# Reading mutations in an antibody designed against Rpo8

Target, the DNA-directed RNA polymerase subunit Rpo8 from Caldisphaera: MINIEAEVKEIIQSKLQGAKIVNASNGNTQIYFDLVQDMIKISEKDKIQIVIDENKPENLDIYDFCGHGYLVKPEEESRITILSLWGIIFQFEPPLGLKENTKYYLCLRKI

Starting antibody Fv: VH: EVQLVQSGAEVKKPGESLKISCKGSGYSLTFNAIGWVRQMPGKGLEWMGFIYFLDLETNYAPSFQGQVTISADKSISTAYLQWSSLKASDTAMYYCARMPSKDTELFFLSWGQGTLVTVSS VL: DIQMTQSPSSLSASVGDRVTITCRASQSINDYLAWYQQKPGKAPKLLIYAADYLKSGVPSRFSGSGSGTDFTLTISSLQPEDFATYYCQQYDSLPLTFGQGTKVEIK

The two are predicted to dock like this:
């Protein structure tokens, strides 16, 4: 299980209607993701938690969003982690050490 | 909290080479682009090009293609603007600016302080 | 290339006045327009993007409107610190292009 707590640094309105681009970090990990309509209510300076696991999290009702998906590319090629959850893309630097051909849950909440 | 710090002012002669820098501090620029903007004395702003830090892909404005080289060193969060042979008409202020993405959000979130380049005989 | 034309080239106004600056694109750019403020000897500063989205930390007296080809920057109550040159910039397509600027002077 990977557990990342980070601060929202920027939220930018995307050309896609109802979508935004979020940058977050905690000094060790940089996180970049698309925020689609009603996924989570956050502002700059808010703290967020991202949990990533092969197993479904025990307490799903505490999360604002959970998705289930795969790496887009091998981490060795991209030099980052790119996780796709039904087309919703999360990117992490440095790589998180996720395996190819393994399905991961990603759950996100405001804390 | 991301700050862009540019290298200091330069005084050069025509025909000399020059490489100026733009260093980001704070969090990583990996998912951002850095654009370069020229402002000639007393004139407006001109976009020159940008570089995307993830893959180092560059895009140039047509009038600057072949006139300058944009590059970056990801390990030190630094972008560069380079001339192989300066002309007097290159005298200008040069800004770097951070862009949210390379494809869609092509506007300038935060700006470096500028580097004045003076090229005279 | 998309040409951006600002008007007026310059204006003078008093503290407290409502100021309006316009920007016209040579073809539709939808709402992909940004506004910048530049004070003498300083780098530009982003005020507004996507035509009407105020960047965080920018005073609420600044607002933007428009779509297609015609865009407006409004300062609802001019303050002494607002004297500057203002630029619009389209980001609908490459090459990215700026308006020629509008200088705002405080009486």
């Amino acid at each position: 299980m990977i557990n990342i707590e980070a601060e929202v640094k920027e939220i930018i309105q995307s050309k896609l209607q109802g979508a935004k681009i979020v940058n977050a970090s905690n000094g060790n990990t940089q996180i970049y993701f698309d925020l689609v309509q009603d996924m989570i209510k956050i502002s700059e300076k808010d703290k967020i938690q991202i949990v990533i696991d092969e197993n479904k999290p025990e307490n799903l009702d505490i999360y604002d969003f959970c998705g289930h998906g795969y790496l887009v590319k091998p981490e060795e090629e991209s030099r980052i982690t790119i996780l796709s959850l039904w087309g919703i893309i999360f990117q992490f630097e440095p790589p998180l050490g996720l395996k190819e051909n393994t399905k991961y849950y990603l759950c996100l909440r405001k804390i | 909290e991301v700050q862009l710090v540019q290298s200091g002012a330069e005084v050069k002669k025509p025909g000399e080479s020059l490489k100026i820098s733009c260093k980001g501090s704070g969090y990583s620029l990996t998912f951002n682009a850095i654009g370069w903007v020229r402002q000639m004395p007393g004139k407006g702003l001109e976009w020159m090009g940008f570089i995307y830090f993830l893959d180092l892909e560059t895009n140039y404005a047509p009038s600057f293609q072949g006139q300058v080289t944009i590059s970056a060193d990801k390990s030190i969060s630094t972008a560069y603007l380079q001339w192989s042979s300066l002309k007097a008409s290159d005298t200008a202020m040069y800004y770097c600016a951070r862009m949210p993405s390379k494809d869609t959000e092509l506007f300038f979130l935060s700006w470096g302080q500028g580097t004045l380049v003076t090229v005279s005989s | 290339d998309i040409q951006m034309t600002q008007s007026p080239s310059s204006l003078s106004a008093s503290v407290g006045d409502r100021v309006t600056i316009t920007c016209r694109a040579s073809q539709s750019i939808n709402d992909y327009l940004a506004w910048y403020q530049q004070k003498p000897g300083k780098a530009p500063k982003l005020l507004i993007y996507a035509a009407d989205y105020l960047k965080s930390g920018v005073p609420s007296r600044f607002s933007g409107s428009g779509s297609g080809t015609d865009f407006t920057l409004t300062i609802s109550s001019l303050q002494p610190e607002d004297f500057a040159t203002y630029y619009c910039q389209q980001y609908d397509s490459l090459p990215l292009t700026f308006g020629q600027g509008t200088k705002v002077e405080i009486k």

The site is mostly strands. The heavy chain (HC) sets F31 against target Q30, Y32, I80, Q91, F92 and E93, and pairs R98 with target E10. Its CDR-H3 loop and the light chain (LC) share the stretch from target I12 to K15.

All structures and mutation effects here are inferred by computation, not measured. Numbering is sequential along each chain, and residues marked HC or LC belong to the antibody. Each round is compared with the parent sequence, the best design up to that point.

## HC F31Y

Is the HC F31Y variant predicted to retain less affinity than the parent sequence? Yes, it retains less, so the mutation is dropped.

In CDR-H1, HC F31 lies against target Q30, Y32, I80 and Q91 to E93. Tyrosine adds only a hydroxyl, yet the variant cannot be placed reliably. The patch may lack room or a partner for that polar group.

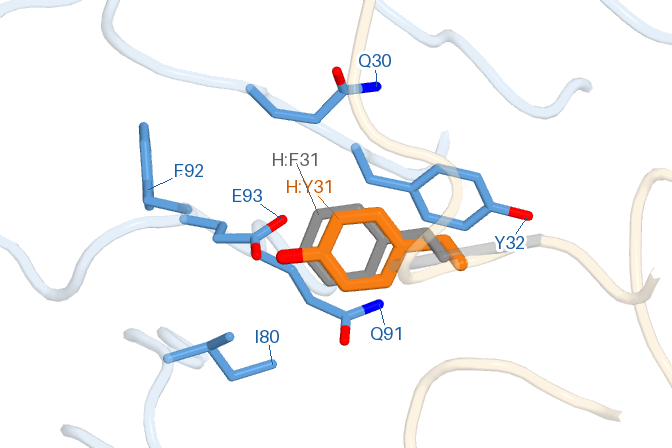
HC F31Y beside target Q30, Y32, I80 and Q91 to E93, with the old side chain gray, the new one orange and the target blue. These views use one predicted model apiece and draw its polar contacts as dashes; a bond that most other predictions lack is treated as absent in the text.

## HC E105D

Does HC E105D bring about stronger predicted binding? No, it about matches the parent sequence, which stays.

HC E105, in CDR-H3, rests on target S14 and hydrogen-bonds to the target K15 backbone. The shorter aspartate keeps both and adds a hydrogen bond to target S14. Elsewhere, backbone bonds form at HC P100 and LC D92 while HC T104 and LC Y91 lose contacts with target K15, so gains and losses may cancel.

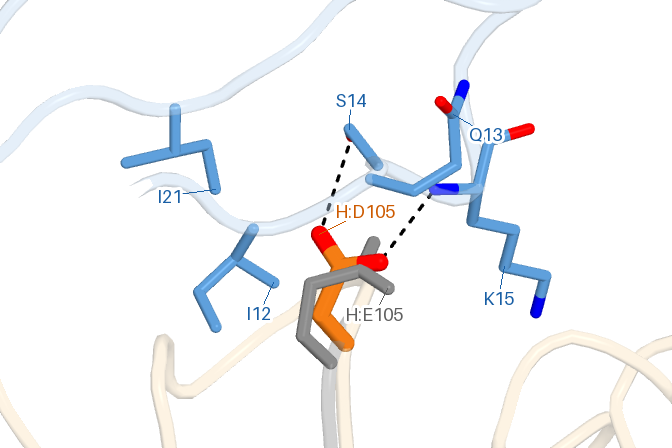
HC E105D with target I12 to K15 and I21.

## LC S56R

Is LC S56R a predicted upgrade for binding? Yes, and it joins the parent sequence.

The CDR-L2 serine has no consistent partner, whereas arginine just reaches target E44. Opposite charges could help, but so faint a contact does not establish the cause.

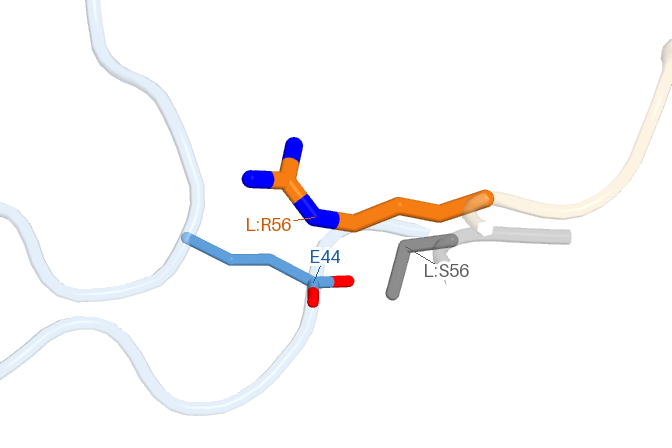
LC S56R near target E44.

## LC K55Y

Is the LC K55Y variant expected to retain less affinity? No, it holds more, and the mutation is carried forward.

LC K55, also in CDR-L2, makes no lasting contact. Tyrosine grazes target E10, and LC Y53 gains a hydrogen bond to target Q13. The ring may work indirectly by settling the loop. In this new parent sequence, LC R56 forms a salt bridge with target E44.

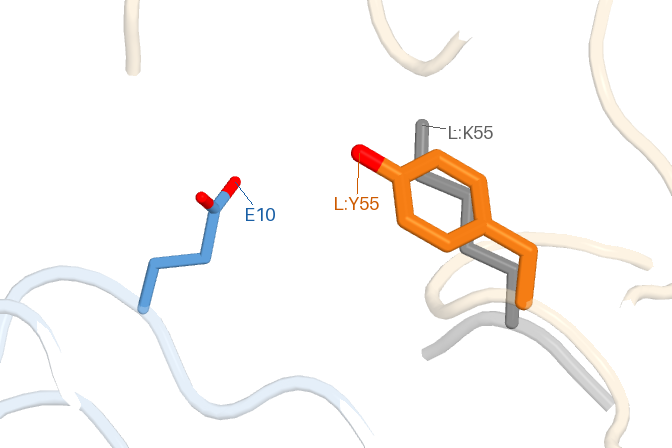
LC K55Y near target E10.

## HC K102E

Does HC K102E strengthen modelled binding? No, it stays about level, and the lysine is kept.

This CDR-H3 lysine has no regular partner. Glutamate lies against target I21 and Y32 and hydrogen-bonds to the latter, but also approaches target D34. Repulsion between the acids may offset the new contacts.

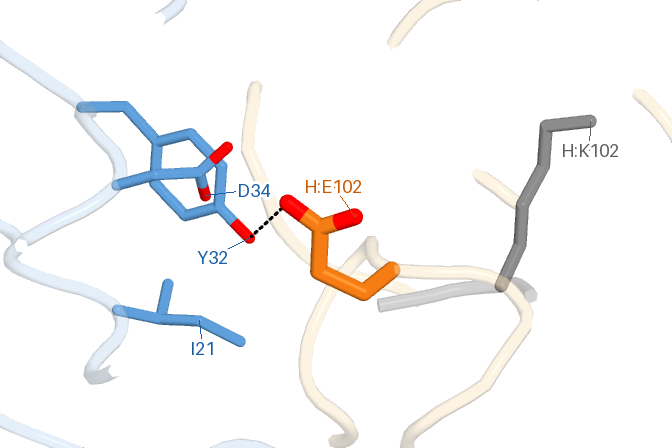
HC K102E with target I21, Y32 and D34, the old binder overlaid on the new pose.

## HC F31L

Is HC F31L an upgrade in predicted binding? No, it's a downgrade, and phenylalanine stays.

Leucine keeps target Y32, I80 and Q91 but gives up target Q30, F92 and E93. HC Y27 and S28 also lose packing, although HC N32 gains a hydrogen bond to target Y32. Hydrophobicity alone seems insufficient: the patch appears to suit a broad, flat, nonpolar ring.

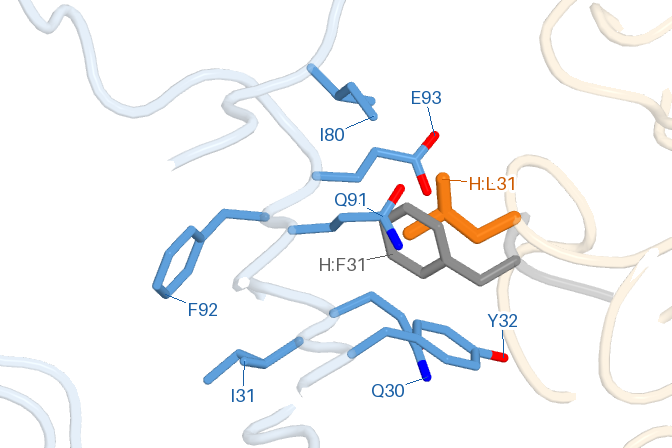
HC F31L with target Q30 to Y32, I80 and Q91 to E93.

## HC N32E and LC Y32Q/Y49I/R56H

Is the variant with HC N32E and LC Y32Q/Y49I/R56H predicted to retain less affinity? Yes, far less, and the set is discarded.

In the parent sequence, HC N32 brushes target N23, LC Y32 in CDR-L1 rests on target K15, and LC R56 pairs with target E44. The framework residue LC Y49 covers target I12 and Q13 and hydrogen-bonds to the latter's backbone. The variant has no dependable pose. Removing both aromatic rings is a plausible cause, but no single mutation can be blamed.

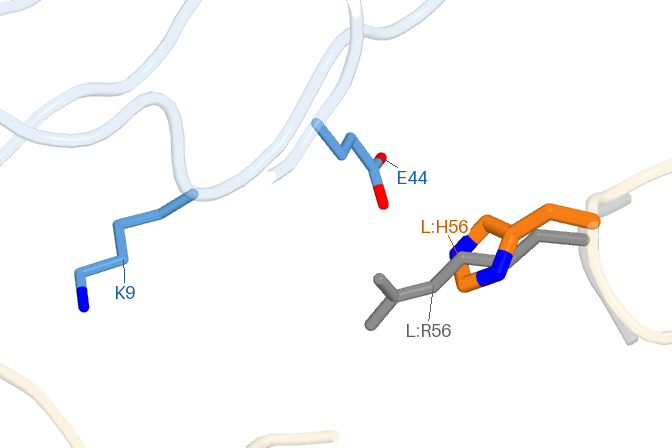
LC R56H with target K9 and E44, the variant overlaid on the earlier design's pose.

## LC R56S

Does LC R56S bring about stronger computed binding? No, it roughly matches the parent sequence, so arginine remains.

The salt bridge to target E44 dwindles to a glancing contact, and LC Y53 loses its hydrogen bond to target Q13. Arginine helped earlier but seems dispensable with LC Y55 present, perhaps because water competes for such charge pairs.

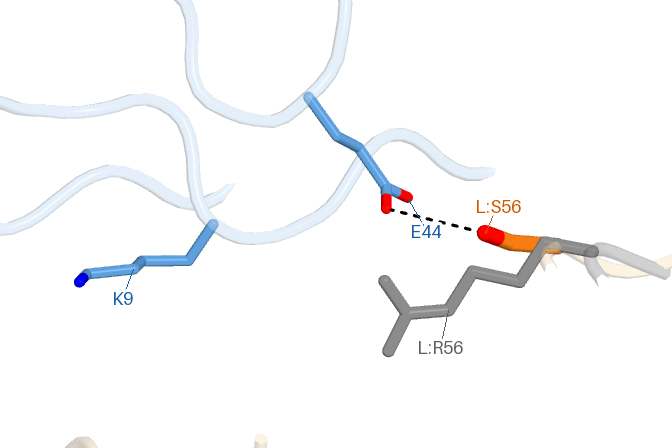
LC R56S with target K9 and E44.

## HC Y27I

Is HC Y27I an expected upgrade for binding? No, it's a sideways move and is not adopted.

The CDR-H1 tyrosine lies against target K9 and N23 and hydrogen-bonds to target E10. Isoleucine packs against the same residues without that bond. HC P100 gains a backbone bond to target Y32 while LC Y53 loses its bond to target Q13. Neither ring nor hydroxyl looks essential here.

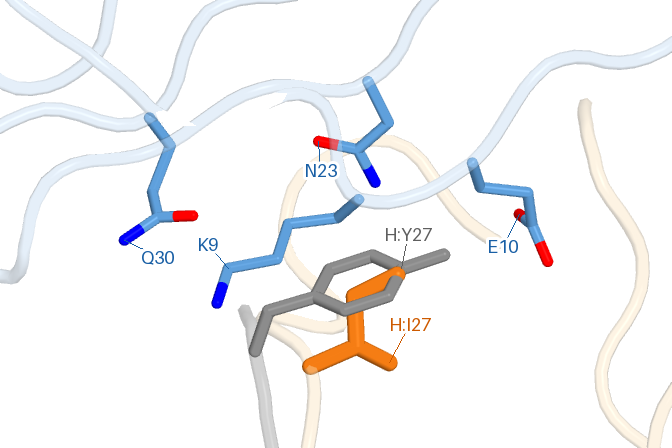
HC Y27I with target K9, E10, N23 and Q30.

## HC Y27K/S101D/L109V and LC Y32W

Is the variant with HC Y27K/S101D/L109V and LC Y32W predicted to retain less affinity? Yes, so the parent sequence stands.

HC K27 only skims target K9, E10 and Q30, losing the tyrosine's packing and hydrogen bond. In CDR-H3, HC D101 stays peripheral like the serine, and the shorter HC V109 loosens leucine's hold on target I12. LC W32 still rests on target K15, but HC T30 loses its bond to target E93. Thinner packing may explain the decline, though the mutations cannot be separated.

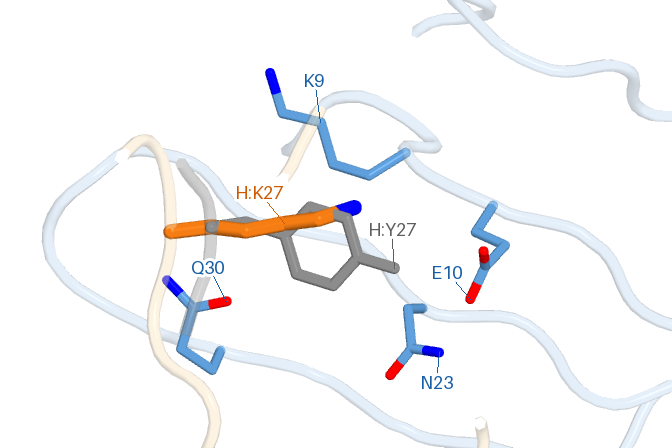
HC Y27K with target K9, E10, N23 and Q30.

## LC R56H

Does LC R56H alone give stronger predicted binding? No, it is about the same, and nothing is carried forward.

Histidine gives up the salt bridge to target E44 and finds no other partner. The bridge again looks optional, and this mutation by itself does not account for the large drop when it accompanied HC N32E and LC Y32Q/Y49I.

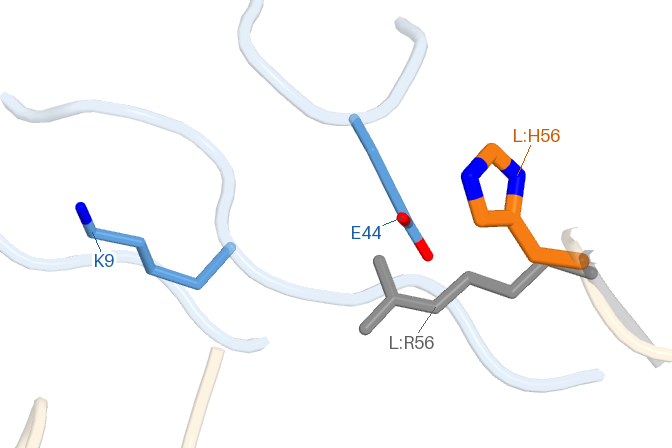
LC R56H with target K9 and E44.

## LC A50V

Is LC A50V an upgrade in modelled binding? No, it's a sideways step, and alanine stays.

The CDR-L2 alanine has no persistent contact, and valine merely grazes target Q13. Hydrogen bonds from HC T30 to target E93 and LC Y53 to target Q13 disappear. The extra bulk seems tolerated without filling anything useful.

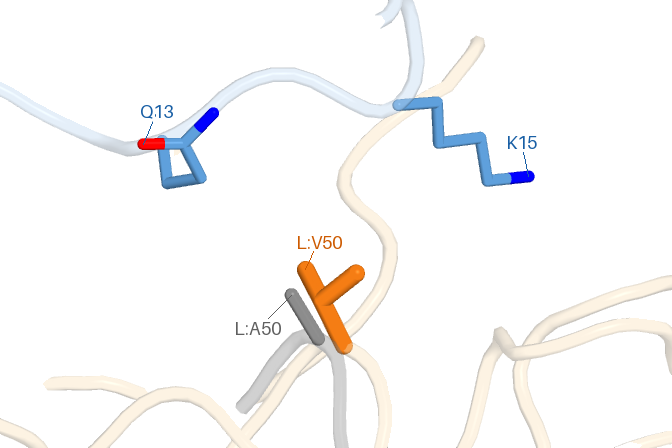
LC A50V with target Q13 and K15.

## HC F31Q/T104I/F107I/L109T

Is the HC F31Q/T104I/F107I/L109T variant expected to retain less affinity? Yes, much less, and it is set aside.

HC Q31 keeps only target Y32 and Q91 from the ring's patch. In CDR-H3, HC I104 newly meets target Q17 and I21, and HC I107 sits closer to target I12 than phenylalanine did, while HC T109 nearly lets go of it. LC Y32 also leaves target K15. Losing HC F31 is a likely contributor, given the earlier single mutations, but its share is unknown.

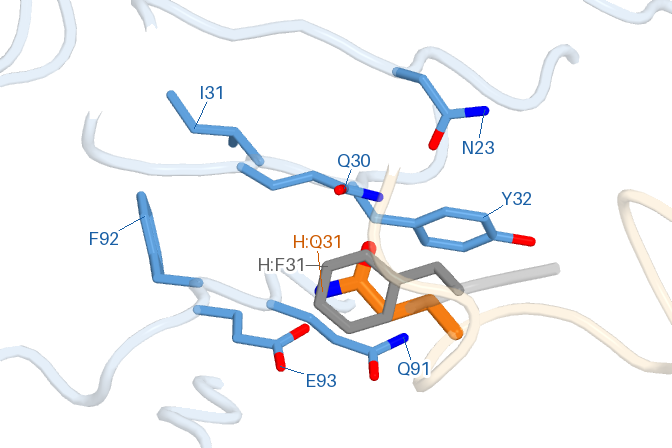
HC F31Q with target N23, Q30 to Y32 and Q91 to E93.

## HC R98T

Does HC R98T bring about stronger predicted binding? No, binding weakens, and arginine is kept.

HC R98, at the base of CDR-H3, forms a salt bridge with target E10. Short, neutral threonine offers no replacement, and the bond from LC Y53 to target Q13 also goes. This charge pair appears to matter more than the one at LC position 56, although the arginine may also support its own loop.

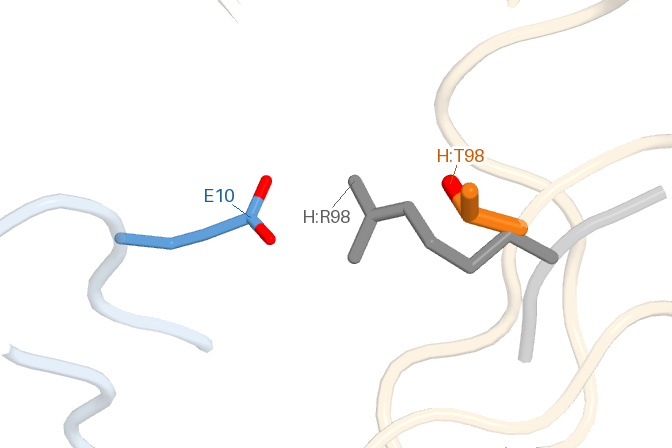
HC R98T near target E10.

## HC L54M/K102E and LC D31E/R56S

Is HC L54M/K102E with LC D31E/R56S a predicted upgrade? Yes, and the whole set enters the parent sequence.

In CDR-H2, HC M54 rests on target I80 as leucine did. HC E102, unlike lysine, lies against target I21 and hydrogen-bonds to target Q17 and Y32, though it is still near target D34. In CDR-L1, LC E31 makes a salt bridge with target K15 that the shorter aspartate lacked. LC S56 trades the salt bridge to target E44 for a hydrogen bond.

Meanwhile, HC T104 bonds to target Q17, and LC Y32 shifts from target K15 to L16. HC K102E and LC R56S were each neutral alone, so the gain may come from the other mutations or from cooperation around this target loop.

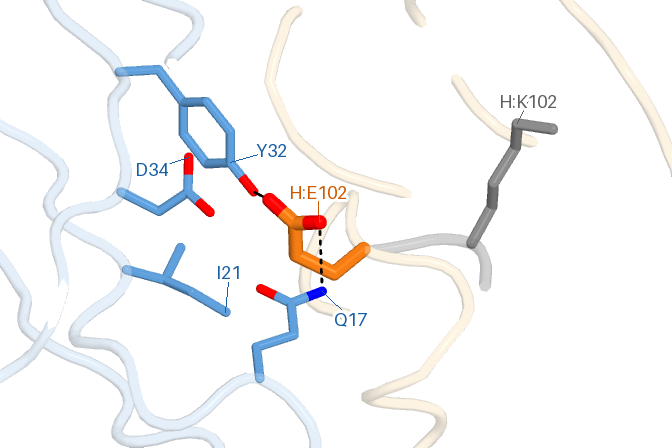
HC K102E with target Q17, I21, Y32 and D34, the old binder overlaid on the new pose.

## HC Y27Q

Is the HC Y27Q variant predicted to retain less affinity? No, it retains about the same, and tyrosine stays.

HC Y27 now lies against target K9 and Q30. Glutamine only brushes these and target N23. As with isoleucine, the position seems forgiving.

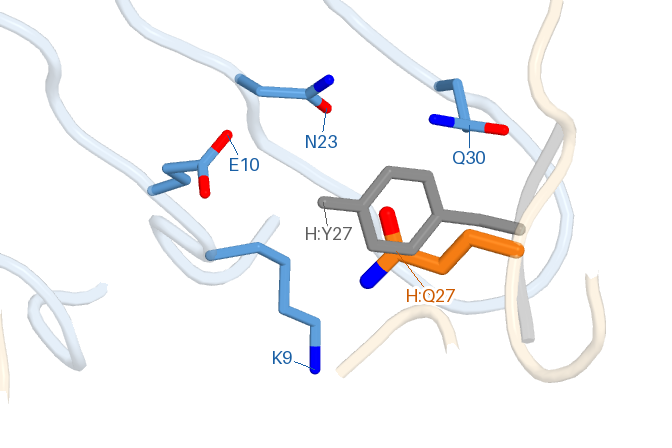
HC Y27Q with target K9, E10, N23 and Q30.

## HC E102K

Does HC E102K give stronger computed binding? No, binding weakens, so glutamate remains.

Lysine loses the contacts with target Q17, I21 and Y32. The HC T104 bond to target Q17 and the LC E31 salt bridge to target K15 vanish too. Glutamate therefore contributes in this background despite being neutral earlier, perhaps by holding an arrangement that the other contacts need.

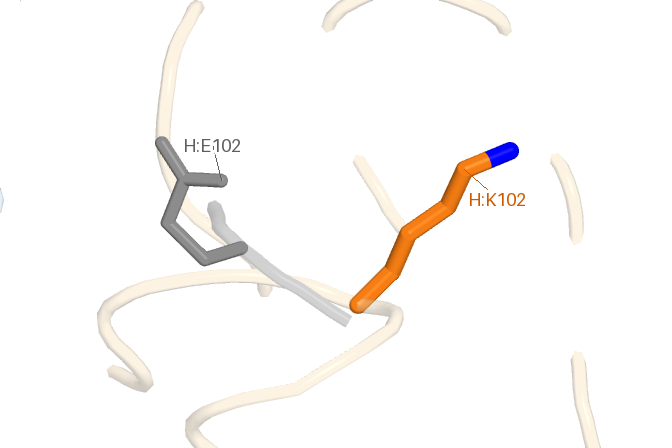
HC E102K, the old binder overlaid on the new pose, with no target residue close enough to draw.

## The resulting design

The best design carries HC L54M/K102E and LC D31E/K55Y, with LC position 56 back at serine. It is predicted to bind far better than the starting antibody, and its modelled interface is moderately confident.

Its sequence: VH: EVQLVQSGAEVKKPGESLKISCKGSGYSLTFNAIGWVRQMPGKGLEWMGFIYFMDLETNYAPSFQGQVTISADKSISTAYLQWSSLKASDTAMYYCARMPSEDTELFFLSWGQGTLVTVSS VL: DIQMTQSPSSLSASVGDRVTITCRASQSINEYLAWYQQKPGKAPKLLIYAADYLYSGVPSRFSGSGSGTDFTLTISSLQPEDFATYYCQQYDSLPLTFGQGTKVEIK

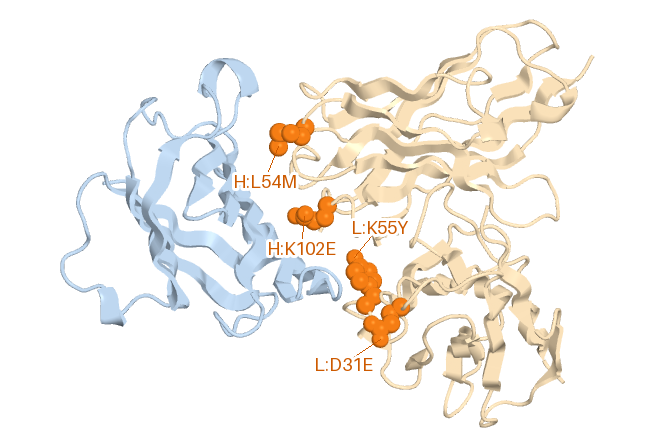
The whole complex, with the target pale blue, the binder pale orange and side chains that differ from the start as orange spheres.

## What this target wants

The predictions favor phenylalanine at HC 31 for the patch around target Y32, Q91 and F92, and arginine at HC 98 opposite target E10. They favor glutamate at HC 102, reaching target Q17 and Y32, in a design that also has LC E31 paired with target K15 and HC M54 on target I80. Tyrosine is preferred to lysine at LC 55, although it makes little direct contact.

HC L109 and LC Y49 cover target I12 and Q13, and LC Y32 rests on the adjoining loop. Keeping these bulky side chains is prudent, though they were changed only in groups. There is more latitude at HC 27, HC 105, LC 50 and LC 56.

The predictions argue against a hydroxyl or a smaller side chain at HC 31, removing the charge at HC 98, and restoring lysine at HC 102 once the surrounding contacts have formed.